Nanobody swaps against a bacterial WYL domain-containing protein

This site on a bacterial WYL domain-containing protein poses a problem of mixed chemistry. Aromatic and aliphatic side chains lie across its strands and a short helix, with acidic residues close by, so a binder has to cover a greasy surface while accommodating the polar groups around it. All structures and binding effects described here are computed predictions, not laboratory measurements.

Target sequence: MIVETPLKFVYKNWKNETKERTVVPIGVWHGKTEFHPEEQWFLKARDLEKGEERDFALLDIQKFVKA

Starting nanobody (VHH), 122 residues: DVQLVESGGGLVQPGGSLRLSCAASGFISGLAAMGWFRQAPGKEREFIGAIRLSDGFKFYAVSVKGRFTISRDNSKNTLYLQMNSLRPEDTAVYYCAAQRRRRRTGKPTEYWGQGTLVTVSS

Predicted structure:
Amino acid sequence: MIVETPLKFVYKNWKNETKERTVVPIGVWHGKTEFHPEEQWFLKARDLEKGEERDFALLDIQKFVKA
Amino acid sequence: DVQLVESGGGLVQPGGSLRLSCAASGFISGLAAMGWFRQAPGKEREFIGAIRLSDGFKFYAVSVKGRFTISRDNSKNTLYLQMNSLRPEDTAVYYCAAQRRRRRTGKPTEYWGQGTLVTVSS
């Protein structure tokens, strides 16, 4: 039971730029990234536009868009 | 300033079900998300699932999707984890965790409970 429906959300990156992302969720993990030095929760997901896995800080997801 | 107390752990047979509770108290109006993690002996802590408190959106680890369900009692500040179809590999200490809304000060944004042990064995 991996992933069925793509998830859309408005995301605010570390430069305070906001953009809608369309992803296939993989999981949530706890840790740090190069761009987020404080430990927090991240959504790991495949970014369908870029075709690669990315980590999104849960606190920086502004809102979910109905798929 | 936030306390999380897990309960409901115990011994259960394979194929069984168990419901964990996490009671939150203190300055809970500042929380943005709550979730469950687990750690089996000799393994890294594993994310299980989480819920965003503002809109109720839920996330689950692939390993438990379809078997575990997160729910919340709006009136009690309590997070639940319903675990069905339990397997021996689900044996672990289960931790409740909460993430505070981000602040410009850079202060720590996470809280963890003490954990509750779930053992799945014949």
């Amino acid at each position: 039971m991996i992933v069925e429906t793509p998830l859309k959300f408005v995301y605010k990156n570390w430069k305070n730029e906001t953009k809608e992302r369309t992803v296939v969720p993989i999981g949530v993990w706890h840790g740090k990234t190069e761009f987020h030095p404080e430990e927090q929760w991240f959504l790991k997901a495949r970014d369908l536009e870029k075709g690669e896995e990315r980590d999104f800080a849960l606190l920086d997801i502004q809102k979910f868009v109905k798929a | 300033d936030v306390q999380l107390v897990e309960s409901g752990g115990g011994l259960v047979q394979p194929g069984g079900s168990l419901r964990l509770s996490c009671a939150a108290s203190g300055f809970i109006s500042g929380l943005a998300a709550m979730g469950w993690f687990r750690q089996a002996p000799g393994k890294e802590r594993e994310f299980i699932g989480a819920i965003r408190l503002s809109d109720g959106f839920k996330f689950y680890a692939v390993s438990v999707k379809g078997r575990f369900t997160i729910s919340r009692d709006n009136s009690k500040n309590t997070l639940y984890l319903q675990m069905n179809s339990l397997r021996p590999e689900d044996t672990a200490v289960y931790y409740c965790a909460a993430q505070r809304r981000r602040r410009r000060t850079g202060k720590p944004t996470e809280y963890w409970g003490q954990g509750t042990l779930v053992t799945v064995s014949s």

Numbering runs sequentially along each chain and follows no antibody scheme. At the start, binder A33, F37, A50, A97 and Q99 surround target W41, while CDR2 lies against target F64. Each trial makes one swap in the incumbent, the best design so far, and is judged against it.

1. R102G removes a CDR3 side chain that hydrogen-bonds to target Q40, rests on L59 and forms a salt bridge with D60. The predicted verdict is unchanged binding, and the starting design remains the incumbent. Glycine only grazes target E38. The arginine's contacts look useful, but they apparently bring little net benefit.

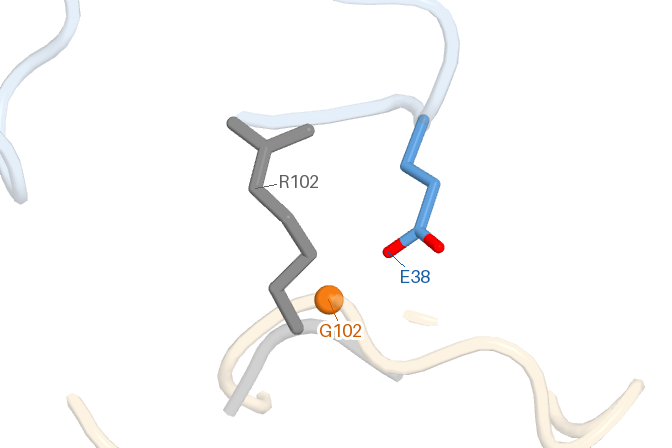
R102G near target E38, with the old binder laid onto the new pose; close-ups show the old side chain in gray, the new in orange and target residues in blue. Here and below, any dashes link polar atoms that lie close in one sampled model; the text follows the consensus of the predictions, so the two can differ.

2. G35V adds a branched side chain in CDR1, where glycine has only marginal contact with target W41. In simulations of the complex, the variant is predicted to bind less favorably than the incumbent. It has no reliable pose from which to read contacts. One possibility is that valine crowds the binder residues around the tryptophan.

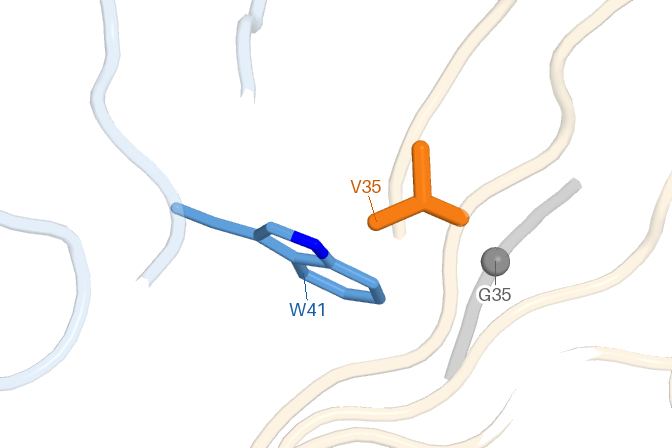
G35V beside target W41.

3. S54I replaces a CDR2 serine that has no lasting contact with the target. Carrying S54I, the binder is predicted to bind better than the incumbent, and the swap is kept. Isoleucine makes no lasting contact either, but binder A32 now meets target L59, and binder R52 gains a hydrogen bond to the backbone of target L58. The benefit seems indirect, perhaps through the way CDR2 settles.

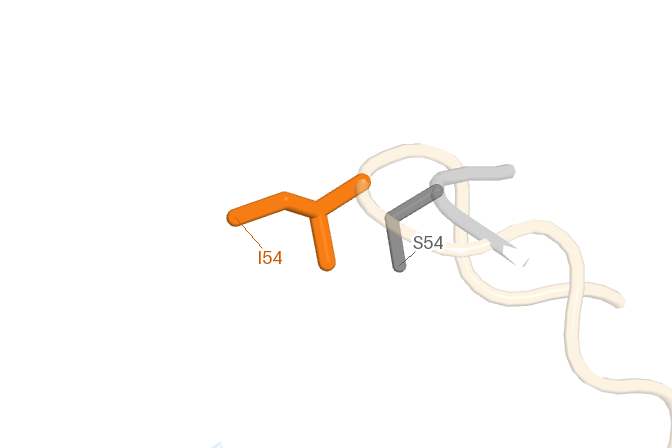
S54I, with no target residue near enough to be drawn.

4. Q99L exchanges an amide for hydrocarbon at a CDR3 position lying against target Q40, W41 and L59. The computed verdict is improved binding, so Q99L joins S54I in the incumbent. Leucine keeps the W41 and L59 contacts. Binder R101 now reaches target L59 and pairs with D60, and binder K107 meets target E38, although binder A32 leaves L59. Leucine probably suits these nonpolar neighbors better, and the new R101 contacts may also help.

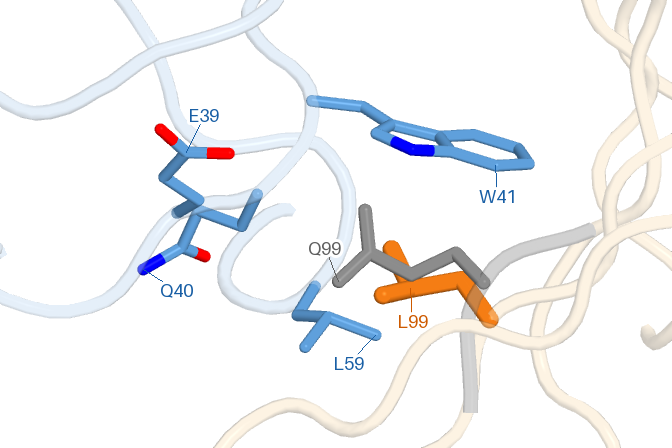
Q99L among target E39, Q40, W41 and L59.

5. A97V enlarges a CDR3 alanine that sits against target W41. In complex with the target, the variant is computed to bind less favorably than the incumbent. Valine still touches W41, but the surrounding contacts rearrange. Binder A32, R101 and P108 gain interactions with target L59, while binder K107 loses its salt bridge to target E38, binder P108 leaves E38, and binder E110 stops packing against target H30. The added bulk may push CDR3 into a poorer fit.

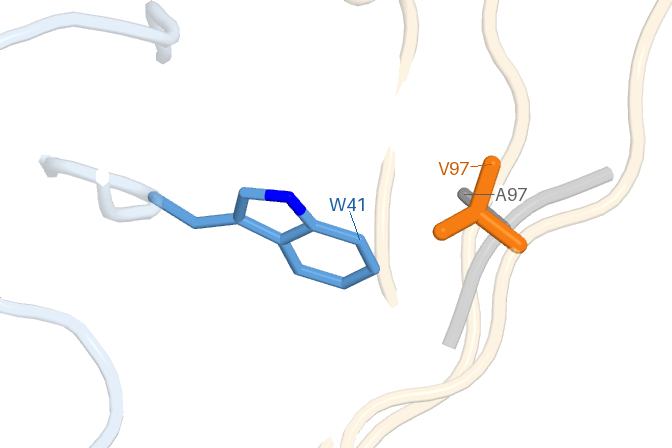
A97V against target W41.

6. F57I replaces a CDR2 aromatic ring that spans target L7 and F64. With this swap, the binder is expected to bind worse than the incumbent. Isoleucine keeps F64 but no longer reaches L7. Hydrophobicity alone seems insufficient here, as the longer, flatter ring covers both partners.

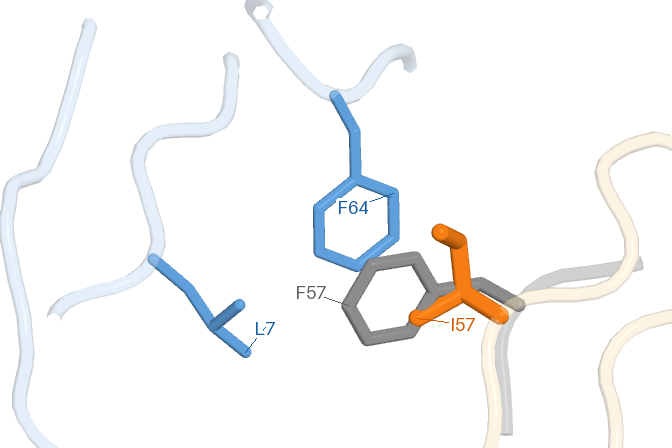
F57I with target L7 and F64.

7. D55N neutralizes a CDR2 aspartate that rests against target F64. The verdict on D55N is reduced predicted binding. Asparagine still touches F64. Binder F59 trades target L58 for L7, binder R52 stops packing against target I61, and binder K65 gains a hydrogen bond to the backbone of target I26. The negative charge may help position R52, though the contacts do not establish this.

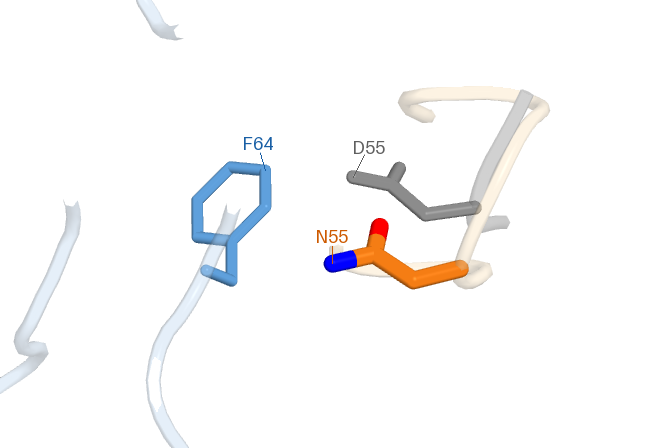
D55N next to target F64.

8. R52T shortens a CDR2 arginine that hydrogen-bonds to the backbone of target L58 and I61 and lies against I61 and F64. In simulations, the variant is predicted to bind far less favorably than the incumbent. No dependable pose emerges. Threonine can donate a hydrogen bond, but it is probably too short to reach the backbone at the end of the target's helix.

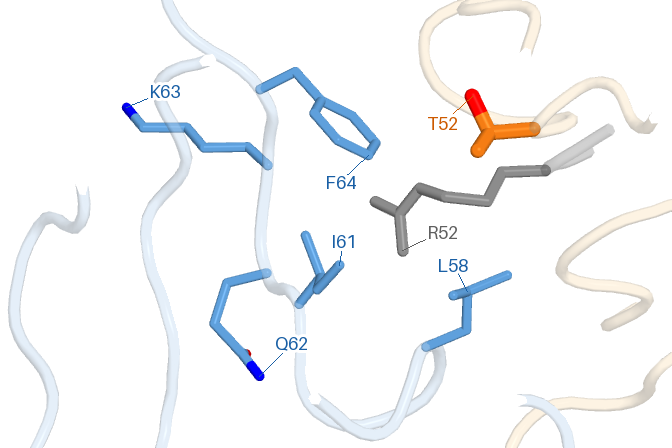
R52T with target L58, I61, Q62, K63 and F64.

9. R101F puts an aromatic ring in place of the CDR3 arginine that touches target L59 and forms a salt bridge with D60. Carrying R101F, the binder is predicted to bind far worse than the incumbent. Its placement on the target is uncertain. Phenylalanine cannot pair with D60, and a rigid nonpolar ring beside that carboxylate may add a further penalty.

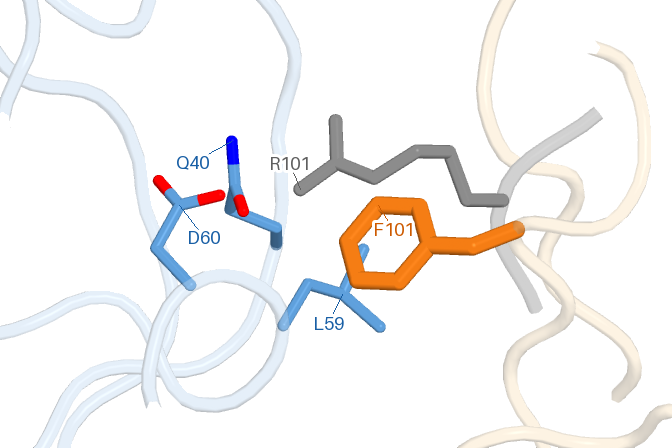
R101F laid onto the earlier design's pose, with target Q40, L59 and D60.

10. R52I substitutes a branched hydrocarbon for the CDR2 arginine that bonds to the backbone of target L58 and I61 and contacts F64. The modelled verdict is greatly reduced binding. The variant cannot be placed with confidence. Isoleucine matches the greasy side chains nearby, but its side chain offers no hydrogen bonds, which likely matters more.

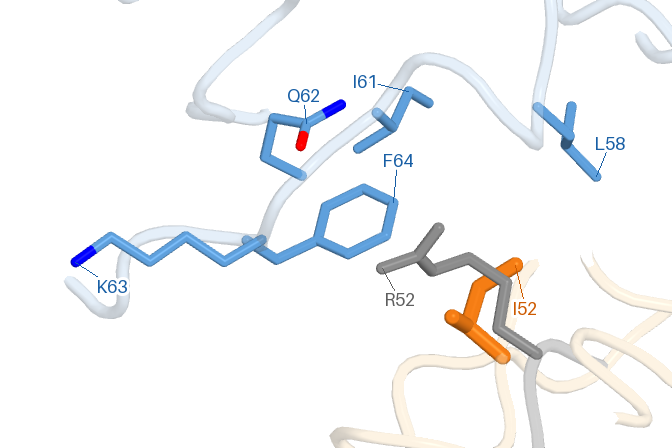
R52I with target L58, I61, Q62, K63 and F64.

11. M34I changes a CDR1 methionine that only brushes target W41. In the simulated complex, the variant is predicted to bind less favorably than the incumbent. Isoleucine has the same faint contact, so the interface does not explain the loss. Branching close to the backbone might disturb the nanobody's own packing.

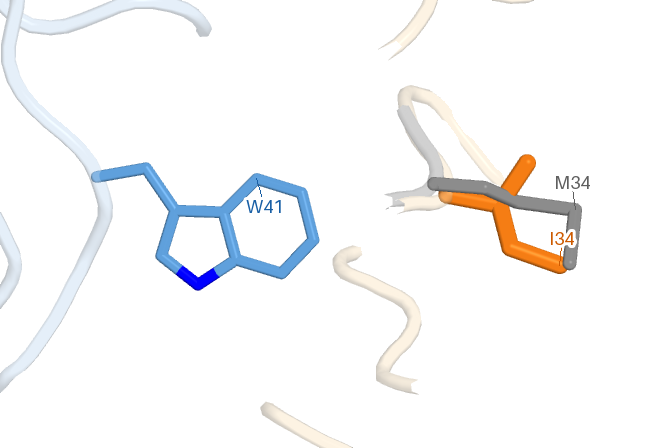
M34I near target W41.

12. R101G removes the CDR3 side chain that lies on target L59 and pairs with D60. With glycine here, the binder is expected to bind worse than the incumbent. Glycine scarcely reaches L59 and makes no salt bridge. Binder K107 also loses its salt bridge to target E38, while binder P108 gains contact with L59. Both swaps at 101 point to the value of the charge pair, and glycine may cost less than phenylalanine because it adds no bulk.

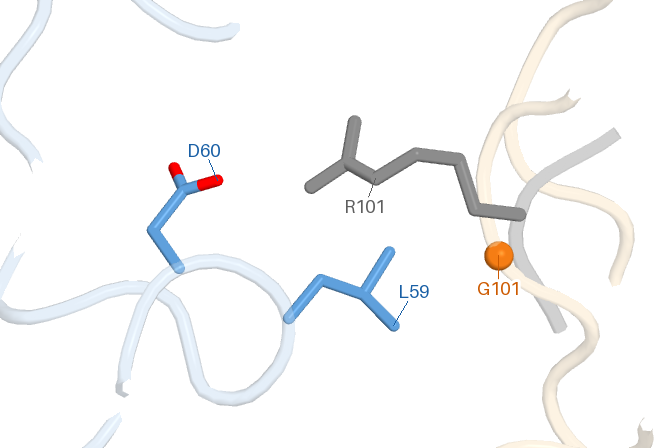
R101G with target L59 and D60.

13. R52F brings a ring to the CDR2 position where arginine contacts target I61 and F64 and bonds to the backbone of L58 and I61. The predicted verdict is sharply reduced binding. Phenylalanine touches all three residues but makes no hydrogen bonds, and the pose shifts. Binder A33 leaves target W41, binder F47 leaves target W29 and H30, and binder W112 picks up H30. Packing apparently cannot replace the arginine's polar anchor.

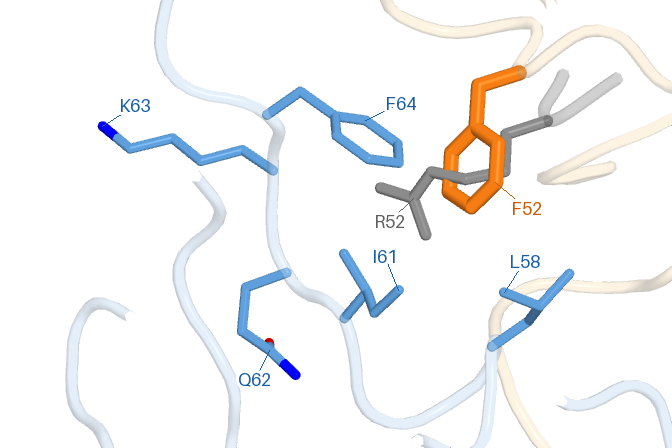
R52F with target L58, I61, Q62, K63 and F64.

14. M34F puts an aromatic residue in place of the CDR1 methionine at the fringe of target W41. In simulations, the variant is predicted to bind about as favorably as the incumbent, which keeps its methionine. Phenylalanine also makes only glancing contact with W41. Set beside M34I, this suggests that the position tolerates bulk better than branching near the backbone.

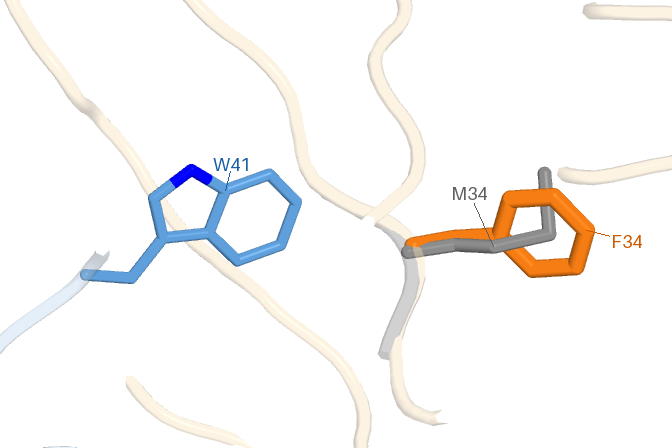
M34F near target W41.

15. R52S leaves a small hydroxyl side chain where the CDR2 arginine reaches target F64 and the backbone of L58 and I61. Carrying R52S, the binder is computed to bind far worse than the incumbent. The model finds no convincing pose. Small polar, aliphatic and aromatic replacements all fare badly, which suggests a need for arginine's combination of length and hydrogen-bond donors, and perhaps its charge.

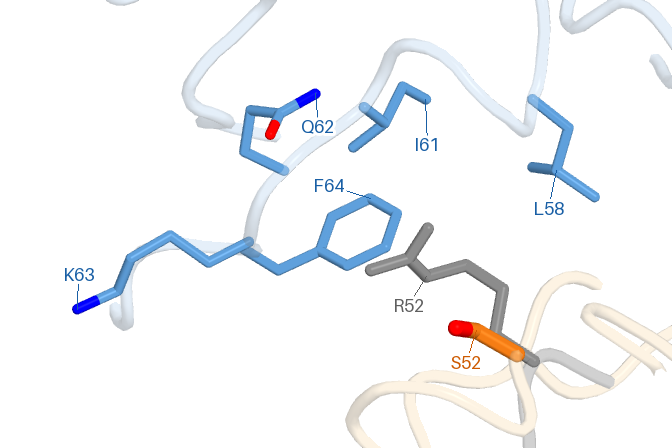
R52S with target L58, I61, Q62, K63 and F64.

16. F59S replaces a CDR2 phenylalanine nestled among target V28, L43, L58 and F64. The verdict is a large drop in predicted binding. The bound arrangement is too uncertain to interpret. The ring links nonpolar residues from the target's strands and helix, and serine probably leaves that patch unfilled.

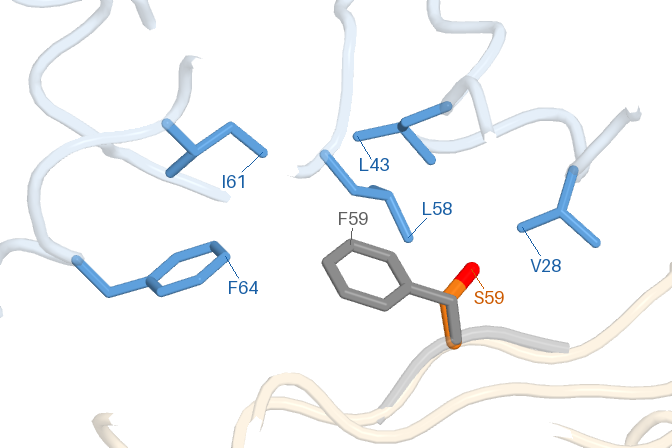
F59S laid onto the earlier design's pose, with target V28, L43, L58, I61 and F64.

17. P108V replaces a CDR3 proline that rests on target E38 and Q40. In simulations of the complex, the variant is predicted to bind more favorably than the incumbent, and the swap is carried forward. Valine makes a backbone hydrogen bond to E38 and touches Q40 and L59. Binder A32 regains target L59 and binder L99 meets target Q40, while binder K107 gives up its packing and salt bridge with E38. Removing proline frees a backbone NH and relaxes the loop's geometry, which plausibly allows the new bond.

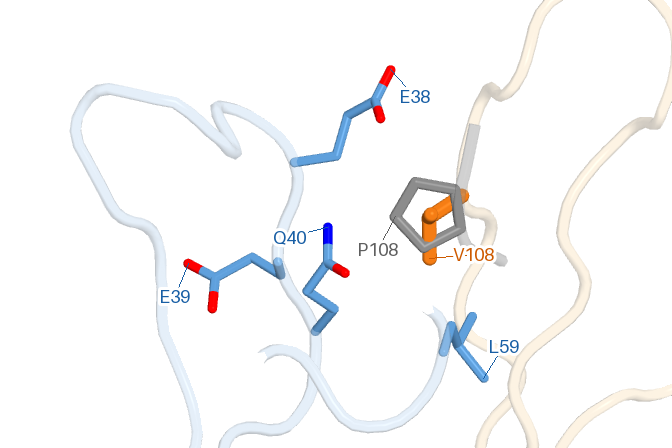
P108V among target E38, E39, Q40 and L59.

18. E110H changes a CDR3 glutamate that hydrogen-bonds to target H30 and W41 and sits against the like-charged E39. Carrying E110H, the binder is predicted to bind much like the incumbent, so glutamate stays. Histidine keeps the hydrogen bond to W41 and touches E39 and W41, but lets go of H30. Binder F47 also loses target W29, H30 and W41. Relief of charge repulsion may roughly offset these losses.

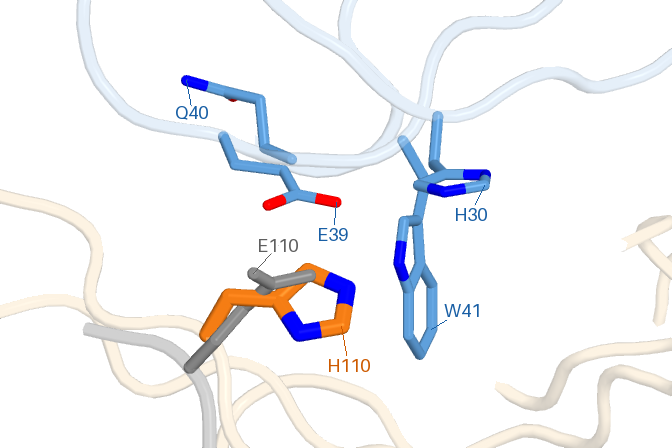
E110H with target H30, E39, Q40 and W41.

19. V108I lengthens the CDR3 valine that touches target Q40 and L59 and makes a backbone hydrogen bond to E38. The computed verdict is essentially unchanged binding, and the incumbent stands. Isoleucine keeps the hydrogen bond and Q40 but loses L59, while binder K65 gains packing against target E4. This fits the idea that the backbone bond matters more here than the exact side chain.

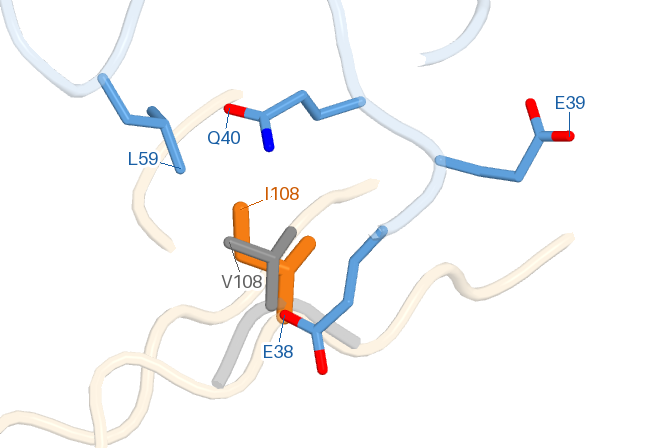
V108I among target E38, E39, Q40 and L59.

The best design overall comes from trial 17 and carries S54I, Q99L and P108V. It is predicted to bind far better than the starting nanobody, with moderate confidence in the modelled interface.

Final sequence: DVQLVESGGGLVQPGGSLRLSCAASGFISGLAAMGWFRQAPGKEREFIGAIRLIDGFKFYAVSVKGRFTISRDNSKNTLYLQMNSLRPEDTAVYYCAALRRRRRTGKVTEYWGQGTLVTVSS

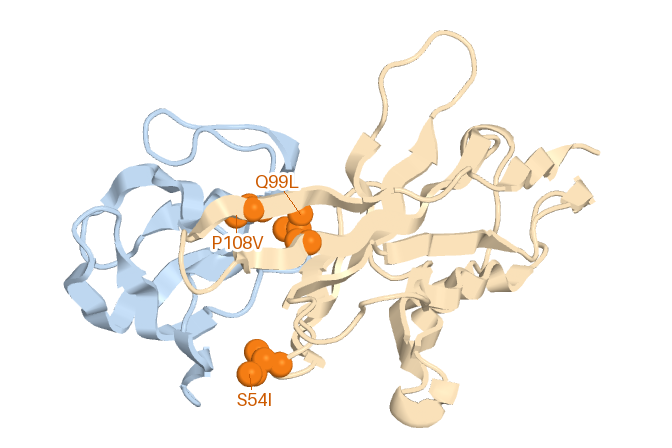
The whole final complex, with the target in pale blue, the binder in pale orange and the side chains changed by S54I, Q99L and P108V as orange spheres.

The predictions favor a binder that covers this target's nonpolar surface and anchors itself at the short helix. In CDR2, that means aromatic rings at 57 and 59 over the patch around target F64, and arginine at 52 to reach the backbone of target L58 and I61. Isoleucine at 54 and aspartate at 55 are also preferred, possibly for their effects on the loop.

Around target W41, the models favor small residues at binder positions 35 and 97 and leucine at 99. Framework F37 and F47 also cover this region, though no trial swaps them. Further along CDR3, the preference is for arginine at 101 to pair with target D60, and for valine or isoleucine at 108, with a backbone hydrogen bond to target E38. Binder position 110 accepts glutamate or histidine, both bonding to target W41, and 102 tolerates glycine in the starting design.

On these predictions, the main things to avoid are replacing binder R52, shrinking F59 to a small polar residue and putting a ring at 101. Glycine at 101, asparagine at 55 and β-branched side chains at 34, 35, 57 or 97 carry smaller but clear predicted costs.